# Tuning a minibinder against a TonB C-terminal domain protein

The target is a TonB C-terminal domain-containing protein from Cytophagales: MNTNIFFTFILLCFWSAVHAQTFDTSFTEAKMKSKNQVYKVKKYSTSSFLENEKNQLHKQNYRPDTLNLSGMKWRESMVIATKEILVYVSEKRKISLDNLPNIFVTWKILKNGQVKEVRFAIPNDNLLTADDFEEIERIITKQKVKITHPHYYKNINYISILMPLRWKDPLR

The starting design is an 83-residue minibinder: MKEEIKKILEALEELMKKYGADPEMFEKFHDAYIFVDDDDTSEEDLIQILPFLMALYEELAKNAKNSEDAKKLLKLIKKVKKQ

Predicted structure:
Amino acid sequence: MNTNIFFTFILLCFWSAVHAQTFDTSFTEAKMKSKNQVYKVKKYSTSSFLENEKNQLHKQNYRPDTLNLSGMKWRESMVIATKEILVYVSEKRKISLDNLPNIFVTWKILKNGQVKEVRFAIPNDNLLTADDFEEIERIITKQKVKITHPHYYKNINYISILMPLRWKDPLR
Amino acid sequence: MKEEIKKILEALEELMKKYGADPEMFEKFHDAYIFVDDDDTSEEDLIQILPFLMALYEELAKNAKNSEDAKKLLKLIKKVKKQ
Repeated sequence: MNTNIFFTFILLCFWSAVHAQTFDTSFTEAKMKSKNQVYKVKKYSTSSFLENEKNQLHKQNYRPDTLNLSGMKWRESMVIATKEILVYVSEKRKISLDNLPNIFVTWKILKNGQVKEVRFAIPNDNLLTADDFEEIERIITKQKVKITHPHYYKNINYISILMPLRWKDPLR
Repeated sequence: MKEEIKKILEALEELMKKYGADPEMFEKFHDAYIFVDDDDTSEEDLIQILPFLMALYEELAKNAKNSEDAKKLLKLIKKVKKQ
């Protein structure tokens, strides 16, 4: 058997399997351990969702008919947390910020403004570790968002906000 | 770009209505919807939402496999990603 024909056949088989997997899509579920936490990871084709296994808010009904973010000062809390995260990554971890793909972080905020839980949406080529996500989570969950119009939120159980975490030009 | 991404969100919402979505899926969809609808969201941020939307599609597709609506949504997402 010609070696080039054999490798060509193997590549075609992998291509067919990838195509079939796309149409009957699934995700890989795993756990990642950090120093003090365990994270559930759902890995999809290009990105993953990562969250602490202790997260419980998803068990409550999240039912915003509308969500008016003008009733809180969430951007101020985001700025404070982002600055601390950049210090951690650049100074303590000594990771070049130019090489990090941007990520999304969902902040789950109680109606008193306390940030209770987070969820990460990360690209699969992410360079951060479980210990890094634990520190980022710790920094974010220290925040208490100022609620200026609490009546906007009386009919929902918690507030969920998707926020980008950018490493290059992070506060733009 | 924003108009194209809003079309993807509308198609995702239709899939969720037809095939059901658990509360966590609805939360992720609503997070993306609010993010895209925000006037302060930059074009650079909008490009970043596409992998997030693809993950939502992949989660829905396991419950709606072989549906024509799911196949149409996948084609739309791939078209926008290739721009």

The binder's second and third helices lie across target strands and loops, where greasy F49, F104 and L162 sit alongside charged K108 and R119. All structures here are modelled, and every effect on binding is a prediction drawn from them.

## 1. What do P23D and F26M do?

The pair is predicted to be neutral, so the starting design remains the running best. Both sit in helix 2. Position 23 goes from grazing target N61 to grazing H58, and neither side chain at 26 finds a steady partner.

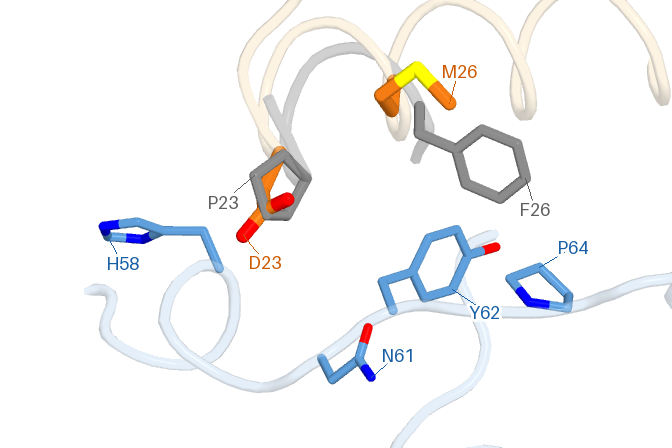
P23D and F26M near target H58, N61, Y62 and P64, with old side chains gray, new ones orange and target residues blue. Only one of the repeated predictions is pictured each time, with dashes for its possible hydrogen bonds; the text goes by what most predictions agree on, which may be fewer bonds.

## 2. How do E24R, F35L and E59D fare?

This design is predicted to bind far worse, with no reliable placement on the target. E24R should relieve repulsion from target E51. However, F35L shrinks a ring that packs against target F104, L162 and P164, and E59D shortens a hydrogen-bond partner of target Y44. Their effects cannot be separated.

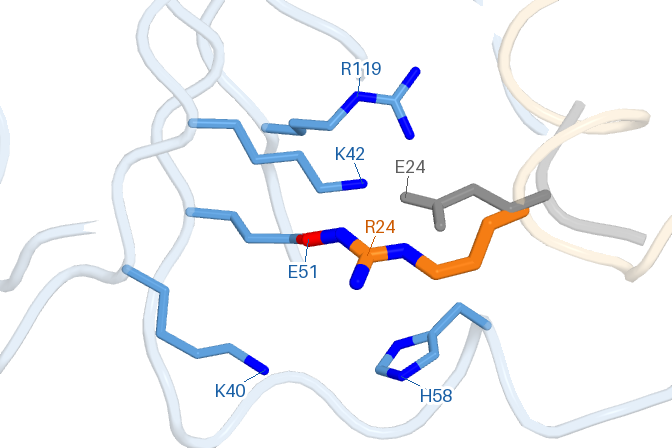
E24R beside target K42, E51 and R119.

## 3. What about E44F, A55Q and E58Q?

The modelled interaction gets much weaker, and the pose becomes uncertain. In helix 3, E44F removes a salt bridge to target R172, while E58Q alters a residue hydrogen-bonded to target S45. Glutamine may also be too bulky where binder A55 nestles against target Y44 and F49.

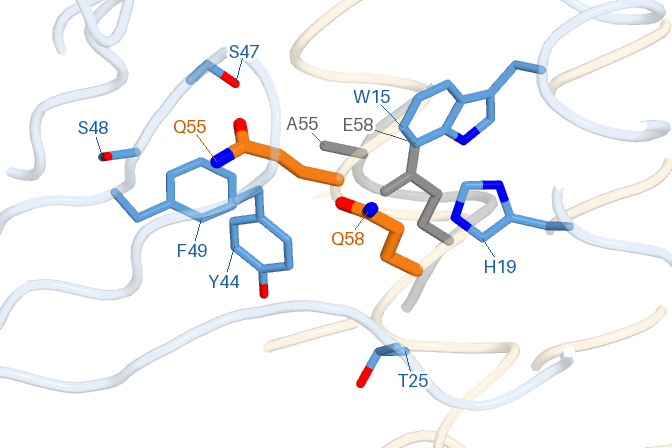
E58Q and A55Q near target T25, Y44, S47 and F49.

## 4. Do P23T, D38Q and M54S change the picture?

The set is predicted to be neutral and is not kept. As the pose shifts, binder T23 and F26 pack against target Y62. Loop residue 38 trades its salt bridge with target R75 for packing on W74, and 54 loses a faint touch with target S45. Gains and losses may cancel.

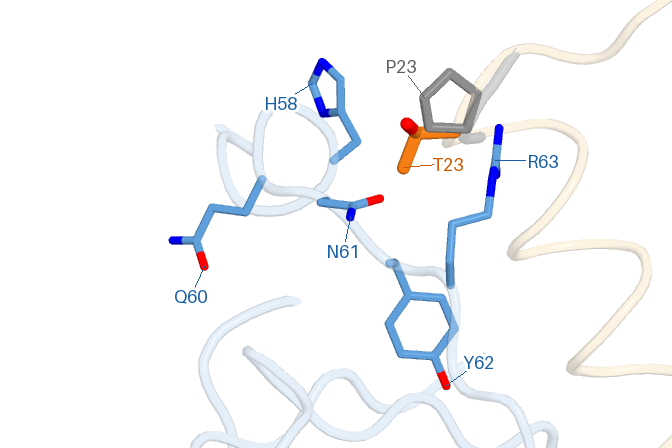
P23T beside target N61, Y62 and R63.

## 5. What follows from D31R, F35M and F52V?

Together they are predicted to be strongly deleterious, leaving no trustworthy pose. D31R puts a positive charge where an acid paired with target R119. F35M and F52V remove aromatic rings from the hydrophobic patch around target L162. Repulsion and lost packing are both plausible causes.

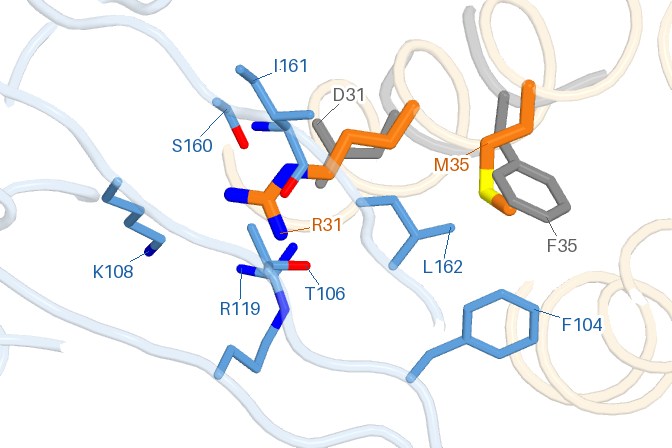
D31R and F35M, laid onto the earlier pose, near target F104, R119, S160 and L162.

## 6. How does the target take E24G, F52W and L56Y?

The design is predicted to bind much worse and cannot be confidently positioned. Tryptophan may overfill the space binder F52 occupies against target F49, A121 and L162, and L56Y adds bulk close by. Glycine at 24 could also loosen helix 2.

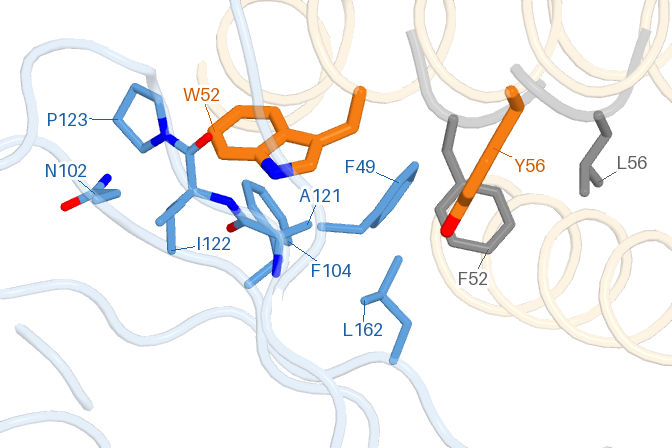
F52W and L56Y among target F49, F104, A121 and L162.

## 7. What happens with E27F and A55F?

The modelled interaction gets far weaker, again without a dependable pose. Phenylalanine cannot reproduce binder E27's salt bridges to target K108 and R119 or its hydrogen bond to Y158. A ring at 55 may also crowd target Y44 and F49.

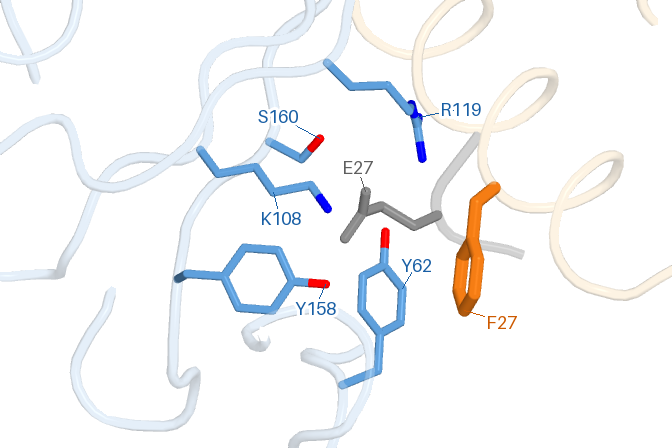
E27F near target Y62, K108, R119 and Y158.

## 8. Where do P23D and A32F lead?

This design is predicted to bind better and becomes the running best. In a shifted pose, D23 forms a salt bridge with target R63. A32 only brushed target L162, whereas F32 packs against both L162 and F49, plausibly filling a hydrophobic gap. P23D brought no gain in design 1, which points toward F32 or the combination, though neither mutation is tested alone.

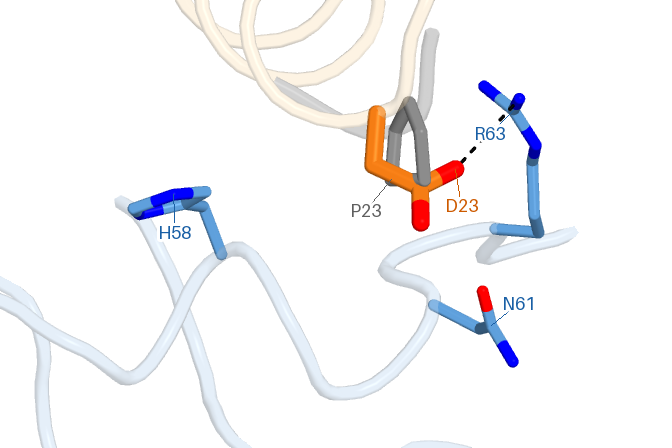
P23D beside target H58, N61 and R63.

## 9. What do H30Q, F52Y and Y57F contribute?

They are predicted to be neutral, and the running best stands. Y52 retains the ring's packing and adds a hydrogen bond to the backbone of target A121. Perhaps offsetting this, Q30 loses contact with target Y62 and L67, and F57 leaves target F14 and W15 as the pose moves.

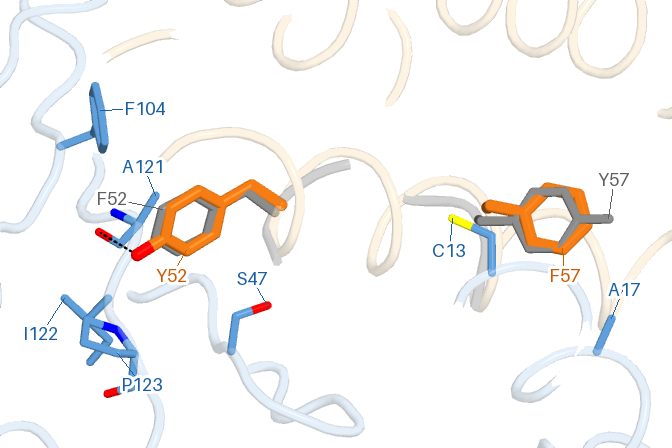
F52Y and Y57F with target S47, F104, A121 and I122.

## 10. How about D31N, Q48L and K81M?

The modelled interaction gets stronger, and all three mutations carry forward. N31 gives up the salt bridge to target R119 but hydrogen-bonds to it, still bonds to T106 and S160, and adds S160's backbone. An amide suits this setting because it both donates and accepts hydrogen bonds.

L48 drops a hydrogen bond to target N102 while keeping its packing there and on F104, a natural neighbour for leucine. M81, in helix 4, makes no lasting contact. The pose also shifts, and no single mutation can claim the gain.

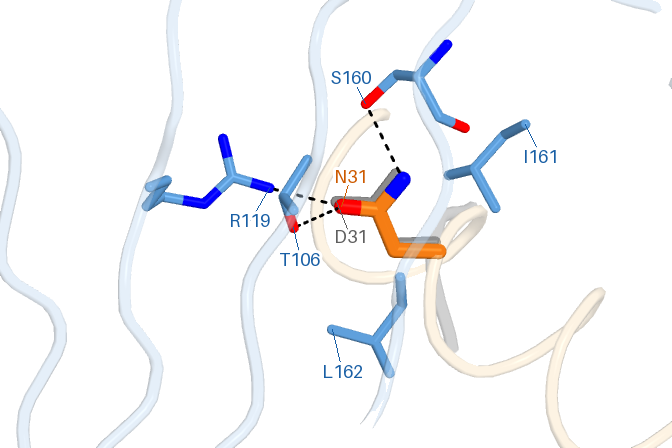
D31N among target T106, R119, S160 and L162.

## 11. What is the effect of N31L and L74F?

The pair is predicted to be deleterious and is dropped. L31 packs against target T106, S160, I161 and L162 but forfeits asparagine's hydrogen bonds. That loss is the likelier cause, since position 74 has no steady target contact either way.

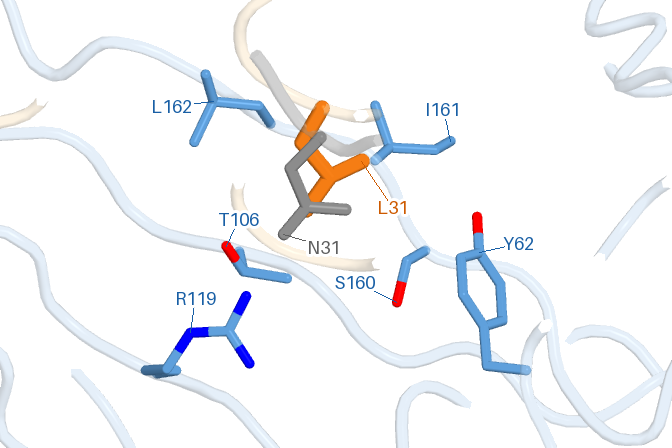
N31L against target T106, R119, S160 and L162.

## 12. How do E58D, K71L and K78E compare?

This design is predicted to bind worse than the running best. D58 still packs on target Y44 but loses the hydrogen bonds to S45, probably for lack of reach. In helix 4, L71 stays clear of the target, while E78 picks up packing on target W15.

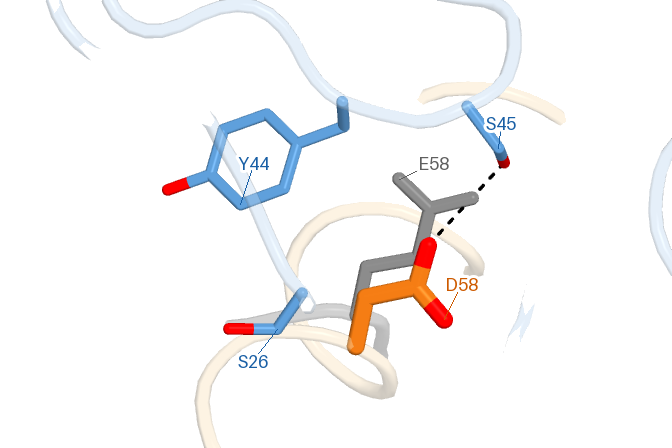
E58D beside target S26, Y44 and S45.

## 13. What comes of H30Q, F52Y and L60V?

The modelled interaction is about as strong as before, so the running best stays. Y52 again bonds to the backbone of target A121, but loses contact with F49. Q30 exchanges packing for hydrogen bonds to target Y62 and the P64 backbone, and position 60 has no steady partner. Extra hydrogen bonds evidently do not guarantee a gain.

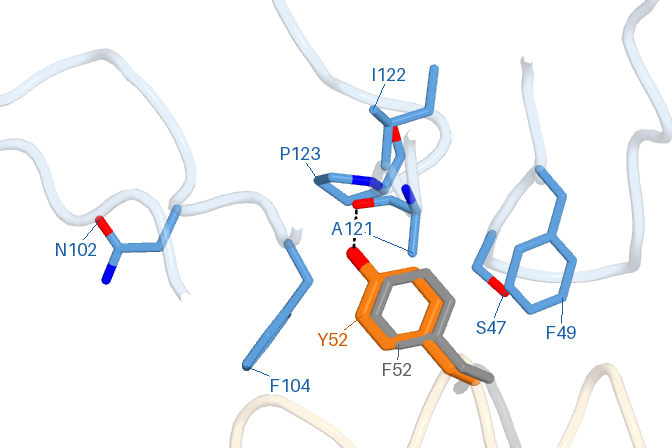
F52Y among target S47, F49, F104 and A121.

## 14. What do D22E, E27W and K28I bring?

They are predicted to be strongly deleterious. W27 packs on target Y62, P64 and S160 but abandons glutamate's salt bridges and hydrogen bonds, the likeliest source of the damage. I28 keeps its packing on target F49 and R119, and loop residue 22 makes only glancing contact before and after.

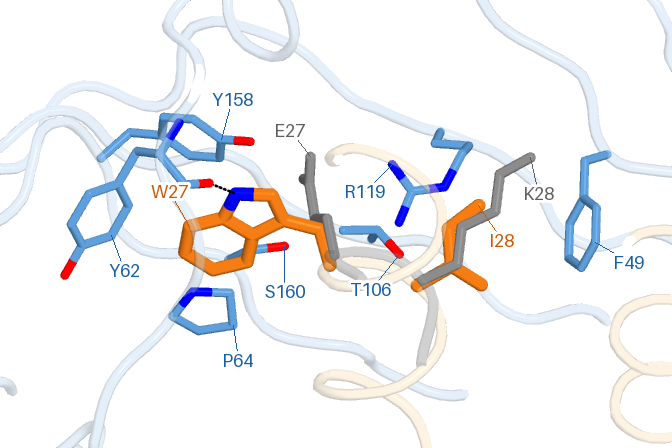
E27W and K28I near target F49, Y62, R119 and Y158.

## 15. What results from D22F and E24L?

The design is predicted to bind far worse, with no credible pose. Binder D22 only skims target R63, and E24 sits near the like-charged target E51, so the contacts do not explain this result.

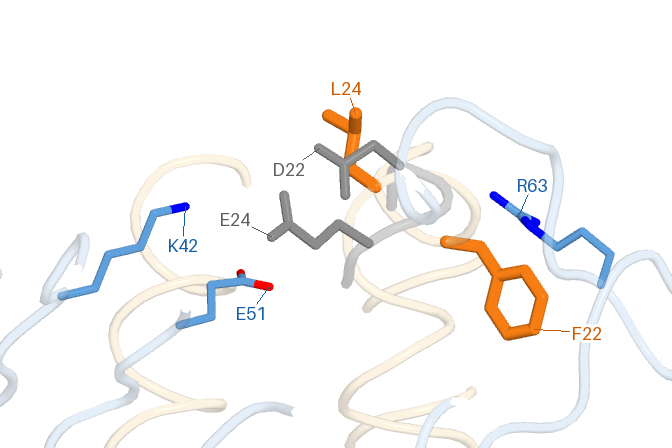
E24L and D22F, laid onto the earlier pose, near target K42, E51 and R63.

## What this target wants

Design 10 is the overall best, carrying P23D, D31N, A32F, Q48L and K81M. It is predicted to bind far better than the start, with a confidently modelled interface: MKEEIKKILEALEELMKKYGADDEMFEKFHNFYIFVDDDDTSEEDLILILPFLMALYEELAKNAKNSEDAKKLLKLIKKVMKQ

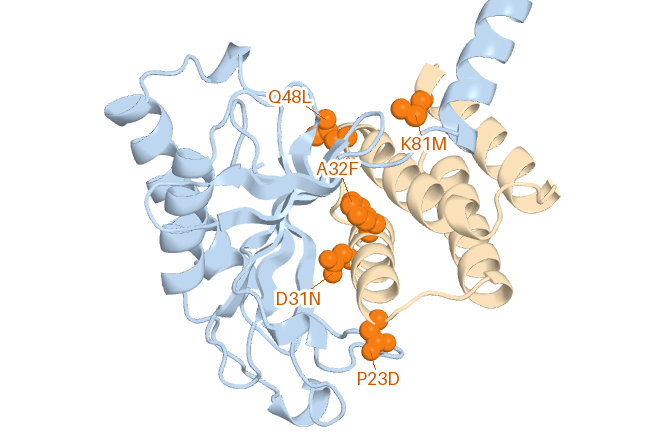
The final complex, with the target pale blue, the binder pale orange and the changed side chains as orange spheres.

The predictions favor a hydrophobic center in which binder F32, F35, L48 and F52 cover target F49, F104 and L162. Tyrosine appears tolerable at 52, and a small residue looks safest at 55.

Around that center, they favor well-matched polar groups: glutamate at 27 for target K108 and R119, asparagine at 31 for T106, R119 and S160, and glutamate at 58 to reach S45. Binder D23 pairs with target R63, and binder E44 and D45 with R172.

Because mutations come in groups, the warnings are inferences. The predictions argue against greasy replacements at 27 or 31, shortening 58 and shrinking the rings at 35 or 52. Binder E24 also looks best left alone: despite its nearby like charge, every design that replaces it is predicted to bind far worse.